The starting design is a 66-residue minibinder that sits along an edge strand of its target, the FMN-dependent NADPH-azoreductase from Staphylococcus. All structures and binding outcomes here are computed, and none has been checked by experiment.

Target sequence: MYDEIYDFPLFHSGIEYEDYPKIIKEYIAKLDKSDHIVMAIPEYIRGVPATLKNAIEWLLASNILYKKPVSFKVSSARGDACYDNLITFLKFLNPKLHEDGMLLLSGGKRLRDENGQFFYTETNNKLQNFVQHLEQN

Starting binder sequence: MSATERLLRLLRRYPPNRKRIAAIALWPGDRAFFWFLSQLARRGIDLEVIPSERFARNAERYVREN

The predicted pose of the binder on its target:
């Protein structure tokens, strides 16, 4: 079974878990057995990509995110609207969120030199803190 | 073997510890995402990546350039 999240069927609330599509049950099982969930996403039209939103909606009927460590990185020219919305959506599901695990990288290509390295020490420090958070939590 | 599989093998060349991380990657448009995945793998974290089509292309580019 192909596991790409935009191949997920659209969520609707009338389905009992027993009747969830196989691809969705497999996705939920991967999340459930993890100690930490990490999302790396762009901003689409000032918001969370529709495919990620759909994937999150499939989690509404379960408690798999309850107290589960969740971290994310939003990378975009701006990204602030997507970043704030994602926090709003995730809090509804009661995960563990931590400041070091919620990263917004605004600026796009302006953050990097021609070798792909980040120009700014602050950006590198944020990435190191993000990695340490994932390792420790 | 696809570039995605090669990247995942690179990321898991260290023995995994007990920590398991599920990673959802829709559009990792920069090297920072693959860099942080490599840092997790070097620390022995067991990565389960839920990929997108763009992940496979970006993984191929990252492997080629590193």
């Amino acid at each position: 079974m192909y596991d790409e999240i935009y191949d997920f069927p659209l969520f609707h609330s009338g389905i009992e878990y027993e009747d969830y599509p196989k691809i969705i049950k497999e996705y939920i099982a991967k999340l459930d057995k993890s100690d930490h969930i990490v999302m790396a996403i762009p901003e689409y039209i000032r918001g969370v990509p529709a495919t990620l939103k759909n994937a999150i909606e499939w989690l509404l009927a379960s408690n798999i995110l309850y107290k589960k460590p969740v971290s994310f990185k939003v990378s975009s020219a701006r990204g602030d609207a997507c970043y704030d919305n994602l926090i709003t959506f995730l809090k509804f599901l009661n995960p563990k969120l931590h400041e070091d695990g919620m990263l917004l990288l605004s600026g796009g290509k302006r953050l990097r030199d021609e070798n792909g390295q980040f120009f700014y020490t602050e950006t590198n420090n944020k990435l190191q803190n993000f990695v340490q958070h994932l390792e420790q939590n | 073997m696809s570039a995605t599989e090669r990247l995942l093998r690179l990321l898991r060349r260290y023995p995994p510890n007990r920590k398991r991380i599920a990673a959802i990657a829709l559009w990792p448009g920069d090297r920072a995402f693959f860099w942080f995945l490599s840092q997790l793998a070097r620390r022995g974290i067991d990565l389960e990546v839920i990929p997108s089509e763009r992940f496979a292309r970006n993984a191929e580019r990252y492997v080629r350039e590193n």

The binder's first strand and the loop after it pair with the target, backbone to backbone: binder Arg20, Ala22, Ile24 and Leu26 form hydrogen bonds with target Asp35, His36, Val38 and Ala40. On one side of this pairing, the binder's second helix lays Trp35 and Phe36 against the target helix that carries Val131 and Leu134. On the other, binder residues from Glu48 to Glu53 meet the target's N-terminal segment and the helix carrying Tyr27 and Lys30. Salt bridges join binder Asp30, Arg43 and Glu48 to target Lys73, Glu135 and Lys30, respectively.

Each variant makes one replacement in the binder and is compared with the template, meaning the best design so far.

## Variant 1: Ala23Gly

The Ala23Gly variant's predicted affinity sinks below the template's. Binder Ala23 lies in the pairing strand and only grazes target Val38, yet with glycine there the binder cannot be placed reliably. Glycine allows a much more flexible backbone, so it may leave the strand less ready to pair.

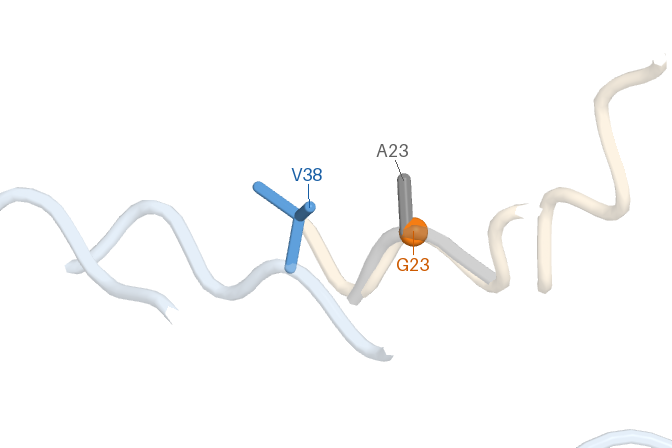
Ala23Gly beside target Val38, with the old side chain in gray, the new one in orange and target residues in blue. In every panel, a dashed line is a polar contact in that particular model; the text goes by what most predictions agree on, which may be fewer bonds.

## Variant 2: Ala23Asp

With Ala23Asp, predicted binding goes down. The light contact with target Val38 again gives way to an uncertain binding mode. Aspartate would bring a charge near a nonpolar surface and, like glycine, is a poor strand former, which may explain why alanine outperforms both.

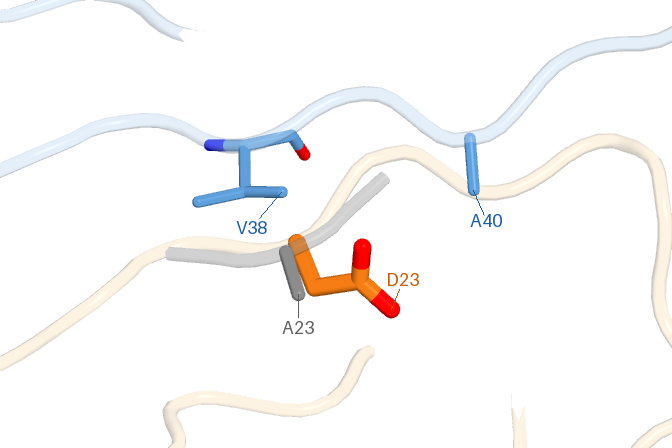
Ala23Asp with target Val38 and Ala40.

## Variant 3: Lys19Glu

Binding to the target under Lys19Glu is predicted to be impaired. At the start of the binder's first strand, Lys19 donates hydrogen bonds to the backbone of target Leu134 and Asn137 and rests against Glu135. The glutamate variant has no dependable modelled position. A carboxylate cannot donate those bonds and may also be repelled by target Glu135.

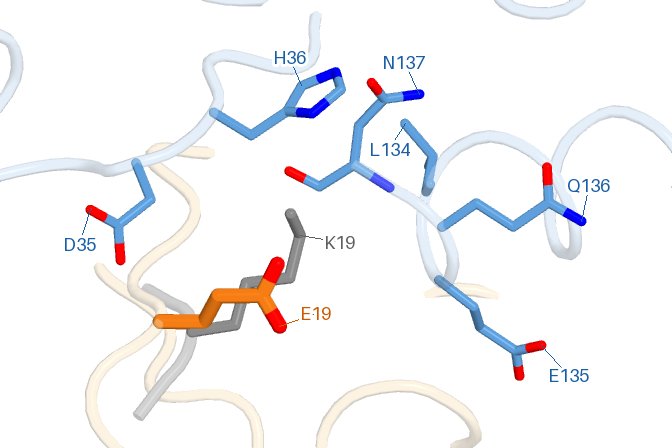
Lys19Glu among target Asp35, His36 and Leu134 through Asn137.

## Variant 4: Ala22His

The Ala22His variant's affinity is expected to fall below the template's. Binder Ala22 pairs through its backbone with target His36 and Val38, while its methyl group meets target Leu31. No convincing complex emerges with histidine, suggesting that the ring is too large to fit while the strands stay together.

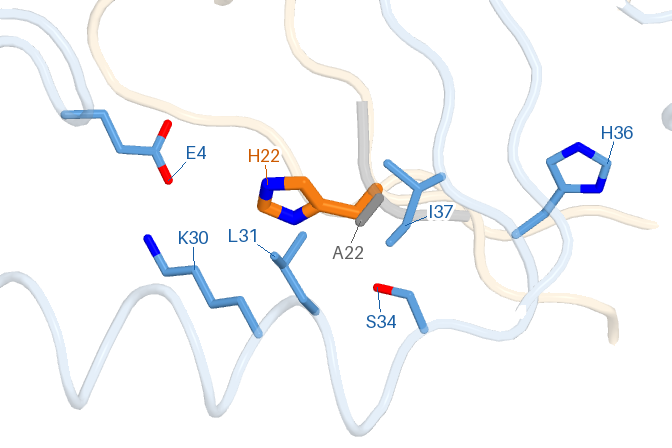
Ala22His near target Lys30, Leu31, Ser34, His36 and Ile37.

## Variant 5: Lys19Met

What happens to computed binding with Lys19Met is that it drops. Methionine retains a long, flexible side chain but cannot reproduce lysine's hydrogen bonds to the backbone of target Leu134 and Asn137, and the binder's placement becomes uncertain. Since a neutral residue also loses, charge repulsion alone seems insufficient to explain this position. The starting design remains the template.

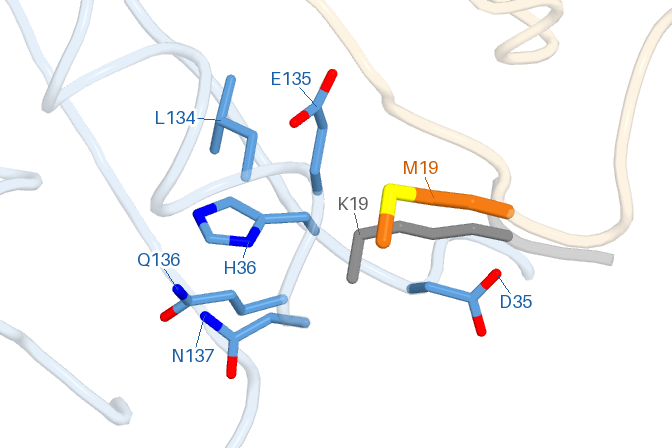
Lys19Met with target Asp35, His36 and Leu134 through Asn137.

## Variant 6: Thr4Arg

Predicted binding under Thr4Arg is greatly improved. Thr4, in the binder's first helix, has no consistent contact with the target, whereas the longer, positively charged arginine forms a salt bridge with target Glu4. This apparently outweighs the nearby positive charge of target Lys30.

Other contacts shift as well. Binder Arg18 gains a salt bridge with target Glu135, and binder Lys19 meets target Asp35, while binder Ile24, Leu26 and Ile45 lose touch with target Ile5, Leu52 and Glu135, respectively. The gain may therefore reflect a broader reseating of the binder. This variant becomes the template.

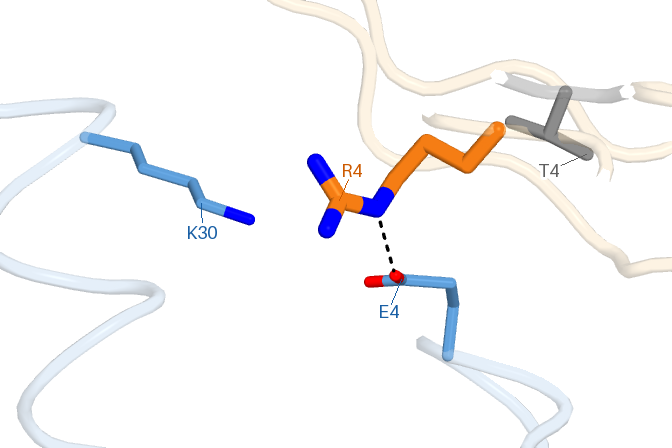
Thr4Arg with target Glu4 and Lys30, the old binder superimposed on the new pose.

## Variant 7: Ile24Val

The Ile24Val variant's modelled affinity drops below the template's. In the pairing strand, valine keeps isoleucine's backbone bonds to target Val38 and Ala40 and its contact with target Met39, so the local contacts do not explain the decline. Farther away, binder Arg4 loses its salt bridge with target Glu4, and binder Arg18 no longer lies against target Glu135. The smaller side chain may let the binder settle differently.

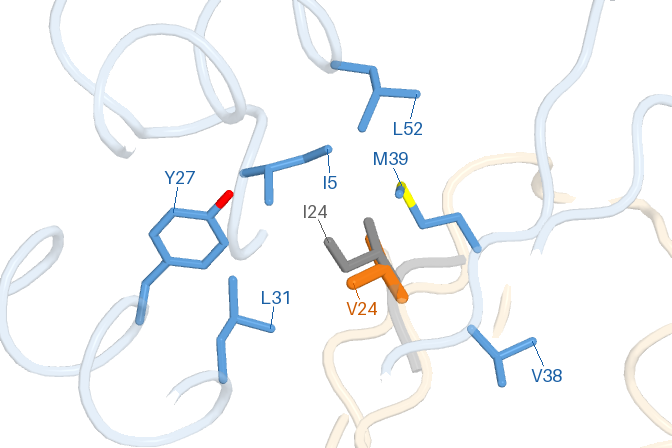
Ile24Val among target Ile5, Tyr27, Leu31, Val38, Met39 and Leu52.

## Variant 8: Glu53Asp

With Glu53Asp, predicted binding goes down sharply. Glu53, in the binder's third helix, rests against target Met1 and Asp3 and uses its backbone to hydrogen-bond to Asp3. Aspartate has the same charge but is one methylene shorter, and it only brushes target Met1 and Tyr2. Binder Arg4 and Arg18 also lose their salt bridges. Keeping the charge is not enough, and reach seems to matter.

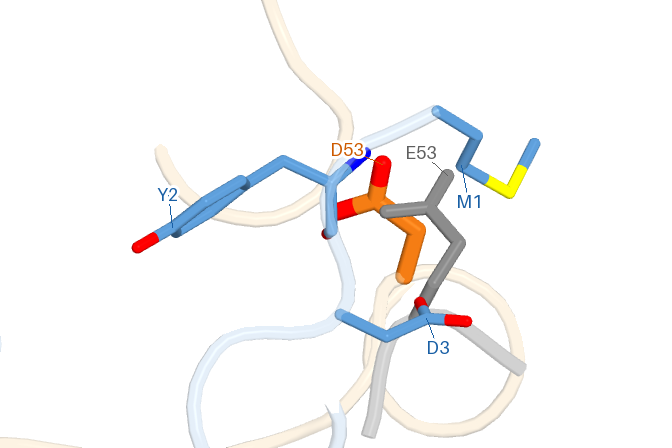
Glu53Asp beside target Met1, Tyr2 and Asp3.

## Variant 9: Glu53His

Binding under Glu53His is predicted to be severely impaired. Histidine exchanges glutamate's contacts with target Met1 and Asp3 for hydrogen bonds to target Glu4, which loses its salt bridge with binder Arg4. A restored bridge between binder Glu48 and target Lys30 does not compensate. Both replacements at position 53 give up the Asp3 contacts and the Arg4 bridge, suggesting that glutamate helps hold the target's N-terminal segment in a favorable arrangement.

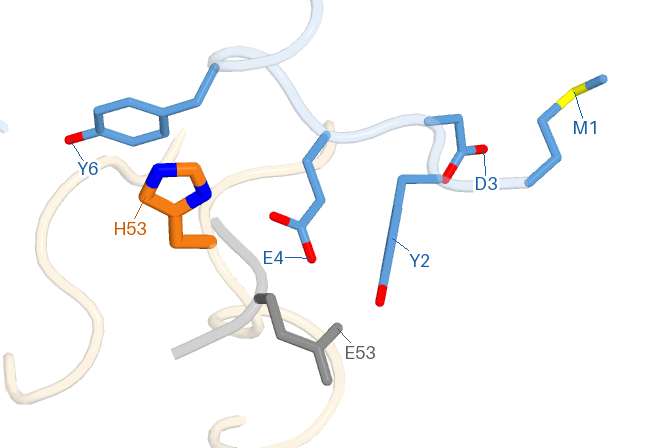
Glu53His with target Met1 through Glu4 and Tyr6.

## Variant 10: Ile21Tyr

The Ile21Tyr variant's computed affinity falls short of the template's. From the binder's first strand, tyrosine touches target His36, Val38 and Leu134 as isoleucine does, and adds a hydrogen bond to the Leu134 backbone. However, binder Lys19 loses its own bond to that backbone, and binder Arg18 parts from target Glu135. The new hydrogen bond appears to come at the expense of existing interactions.

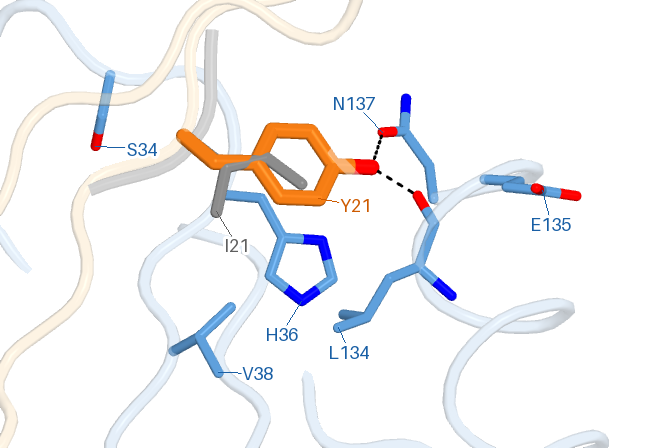
Ile21Tyr near target His36, Val38, Leu134 and Glu135.

## Variant 11: Lys19Glu with Arg4 present

What happens to predicted binding with Lys19Glu on this template is that it plunges. Here the binder's lysine touches target Asp35, Glu135 and Asn137 and bonds to the backbone of Leu134 and Asn137. With glutamate, no reliable binding mode is found. The Arg4 salt bridge apparently cannot make up for placing a negative charge, in place of a hydrogen-bond donor, in this acidic neighborhood.

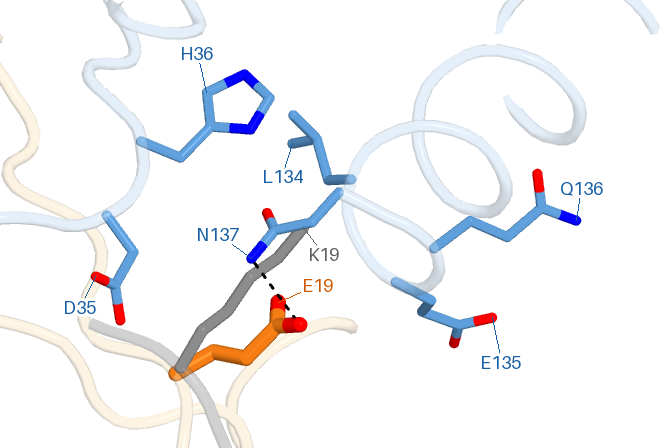
Lys19Glu beside target Asp35, His36 and Leu134 through Asn137.

## Variant 12: Pro51Ala

Modelled binding under Pro51Ala is improved. Pro51, in the loop after the binder's second strand, only skims target Asp3, Glu4 and Ile5. Alanine makes a backbone hydrogen bond to target Glu4, plausibly because it has the amide hydrogen that proline lacks.

Binder Leu26 also gains a backbone bond to target Tyr6 and regains contact with target Leu52, and binder Glu48 again bridges to target Lys30. In exchange, binder Arg18 leaves target Glu135 and binder Lys19 leaves target Asp35. The template is now Thr4Arg + Pro51Ala.

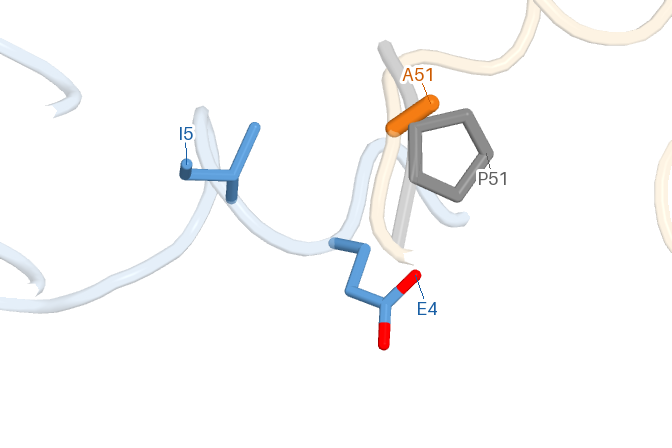
Pro51Ala next to target Glu4 and Ile5.

## Variant 13: Leu26Met

The Leu26Met variant's predicted affinity stays about level with the template's. In the loop after the pairing strand, leucine contacts target Ile5, Ile41, Pro49 and Leu52. Methionine keeps the last two, trades the others for target Tyr6 and Pro42, and preserves the backbone hydrogen bonds. This nonpolar patch seems to accept either shape, and the template keeps leucine.

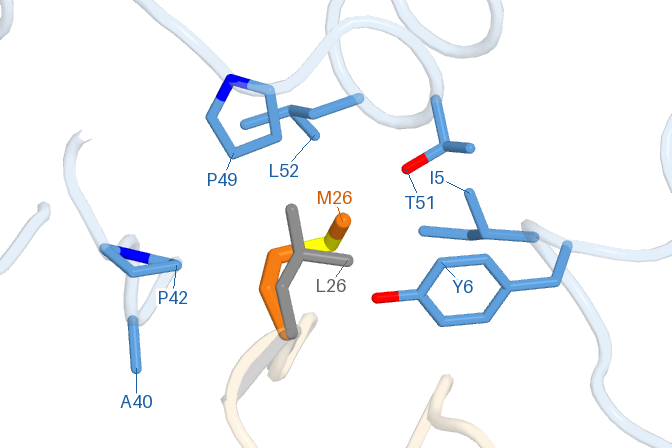
Leu26Met among target Ile5, Tyr6, Pro42, Pro49 and Leu52.

## Variant 14: Ile24Tyr

With Ile24Tyr, binding is expected to go down. Tyrosine retains the strand pairing and the contact with target Met39, reaches target Ile5, Tyr27, Leu31, Ile37, Leu52 and Ile56, and hydrogen-bonds to Tyr27. These added contacts do not account for a loss, though fitting the ring may carry a cost in crowding. With the smaller valine also losing, isoleucine appears well sized for the site.

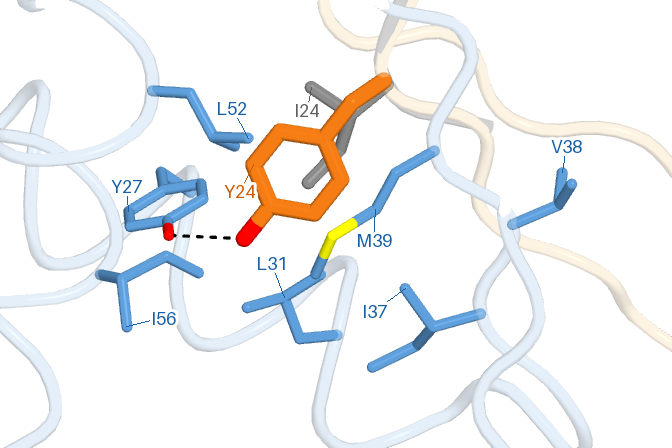
Ile24Tyr surrounded by target Tyr27, Leu31, Ile37, Met39, Leu52 and Ile56.

## Variant 15: Arg18Gly

Binding to the target under Arg18Gly is predicted to improve. Position 18 lies in the loop just before the binder's first strand. In this template the arginine has no salt bridge with target Glu135, and both it and glycine make only glancing contact with target Asp35. The contacts leave the gain unexplained, although glycine might ease the turn into the strand. The template becomes Thr4Arg + Arg18Gly + Pro51Ala.

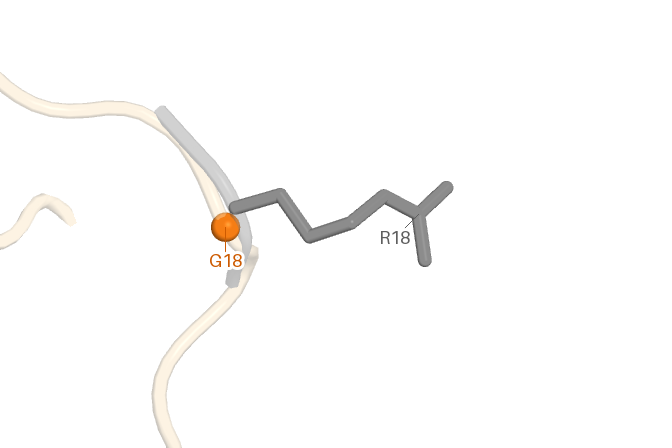
Arg18Gly, with no target residue close enough to be drawn.

## Variant 16: Ala25Gly

The Ala25Gly variant's computed affinity roughly matches the template's. Either residue, at the end of the pairing strand, lies only lightly against target Ala40. Binder Ile21 and Leu26 pick up contacts with target Val38 and Pro42, respectively, without a clear net benefit. Set beside Ala23Gly, this suggests that the cost of glycine depends on its surroundings. Ala25 stays.

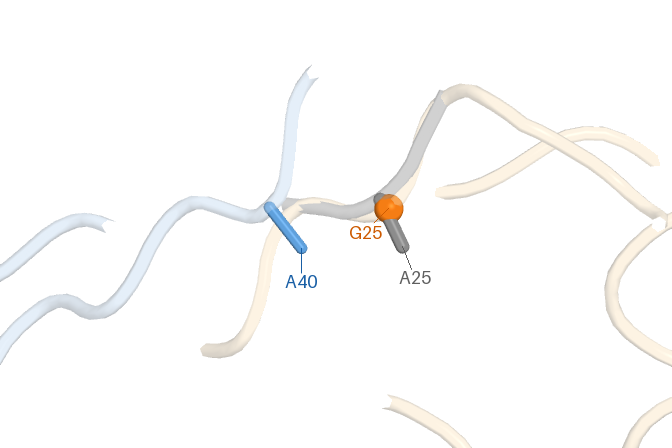
Ala25Gly beside target Ala40.

## Variant 17: Lys19His

With Lys19His, predicted binding stays about where it is. The template's lysine bonds to the backbone of target Leu134 and Glu135 and leans on Glu135. Histidine keeps the Leu134 bond and touches target Asp35, while binder Ile45 meets target Glu135. Unlike glutamate and methionine, tested on earlier templates, histidine has a side chain that can donate a hydrogen bond, which may be what this position needs. Lys19 is retained.

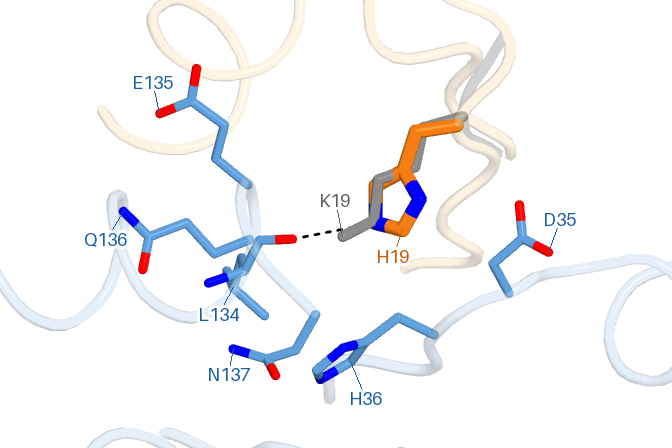
Lys19His with target Asp35, His36 and Leu134 through Asn137.

## The resulting design and its interface

The best design overall is Thr4Arg + Arg18Gly + Pro51Ala. Its interface is modelled with confidence, and its predicted binding is far better than that of the starting design.

Final binder sequence: MSARERLLRLLRRYPPNGKRIAAIALWPGDRAFFWFLSQLARRGIDLEVIASERFARNAERYVREN

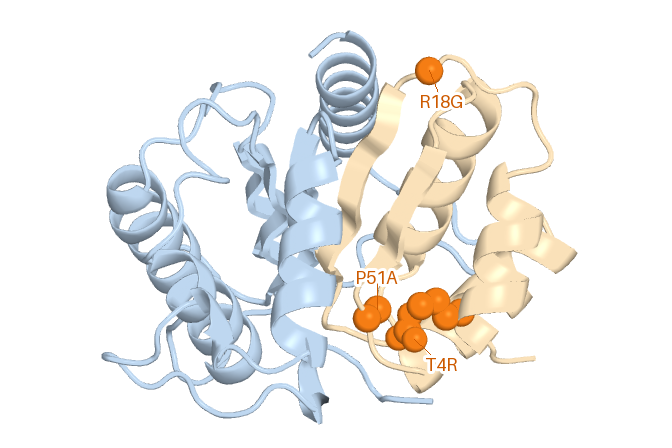
The whole final complex, with the target in pale blue, the binder in pale orange and the side chains that differ from the start as orange spheres.

The predictions favor a binder that pairs a strand with target residues Asp35 to Ala40 and fits its side chains closely to the available room: alanine at binder positions 22 and 23, isoleucine at 21 and 24, and leucine or methionine at 26. Position 19 appears to need a hydrogen-bond donor, lysine or histidine, for the backbone of target Leu134. Binder Phe33, Trp35 and Phe36 supply aromatic packing, and binder Asp30, Arg43 and Glu48 supply salt bridges, although no variant tests these positions.

At the target's acidic N-terminal segment, the predictions favor arginine at binder position 4, a residue with a free backbone amide, such as alanine, at 51, and glutamate at 53. Glycine is preferred over arginine in the binder loop at 18.

The replacements to avoid, on these predictions, are glutamate or methionine at binder position 19, bulky rings at 21, 22 or 24, glycine or aspartate at 23, and histidine at 53. Even the conservative trims to valine at 24 and aspartate at 53 are disfavored, each accompanied by the loss of the salt bridge between binder Arg4 and target Glu4.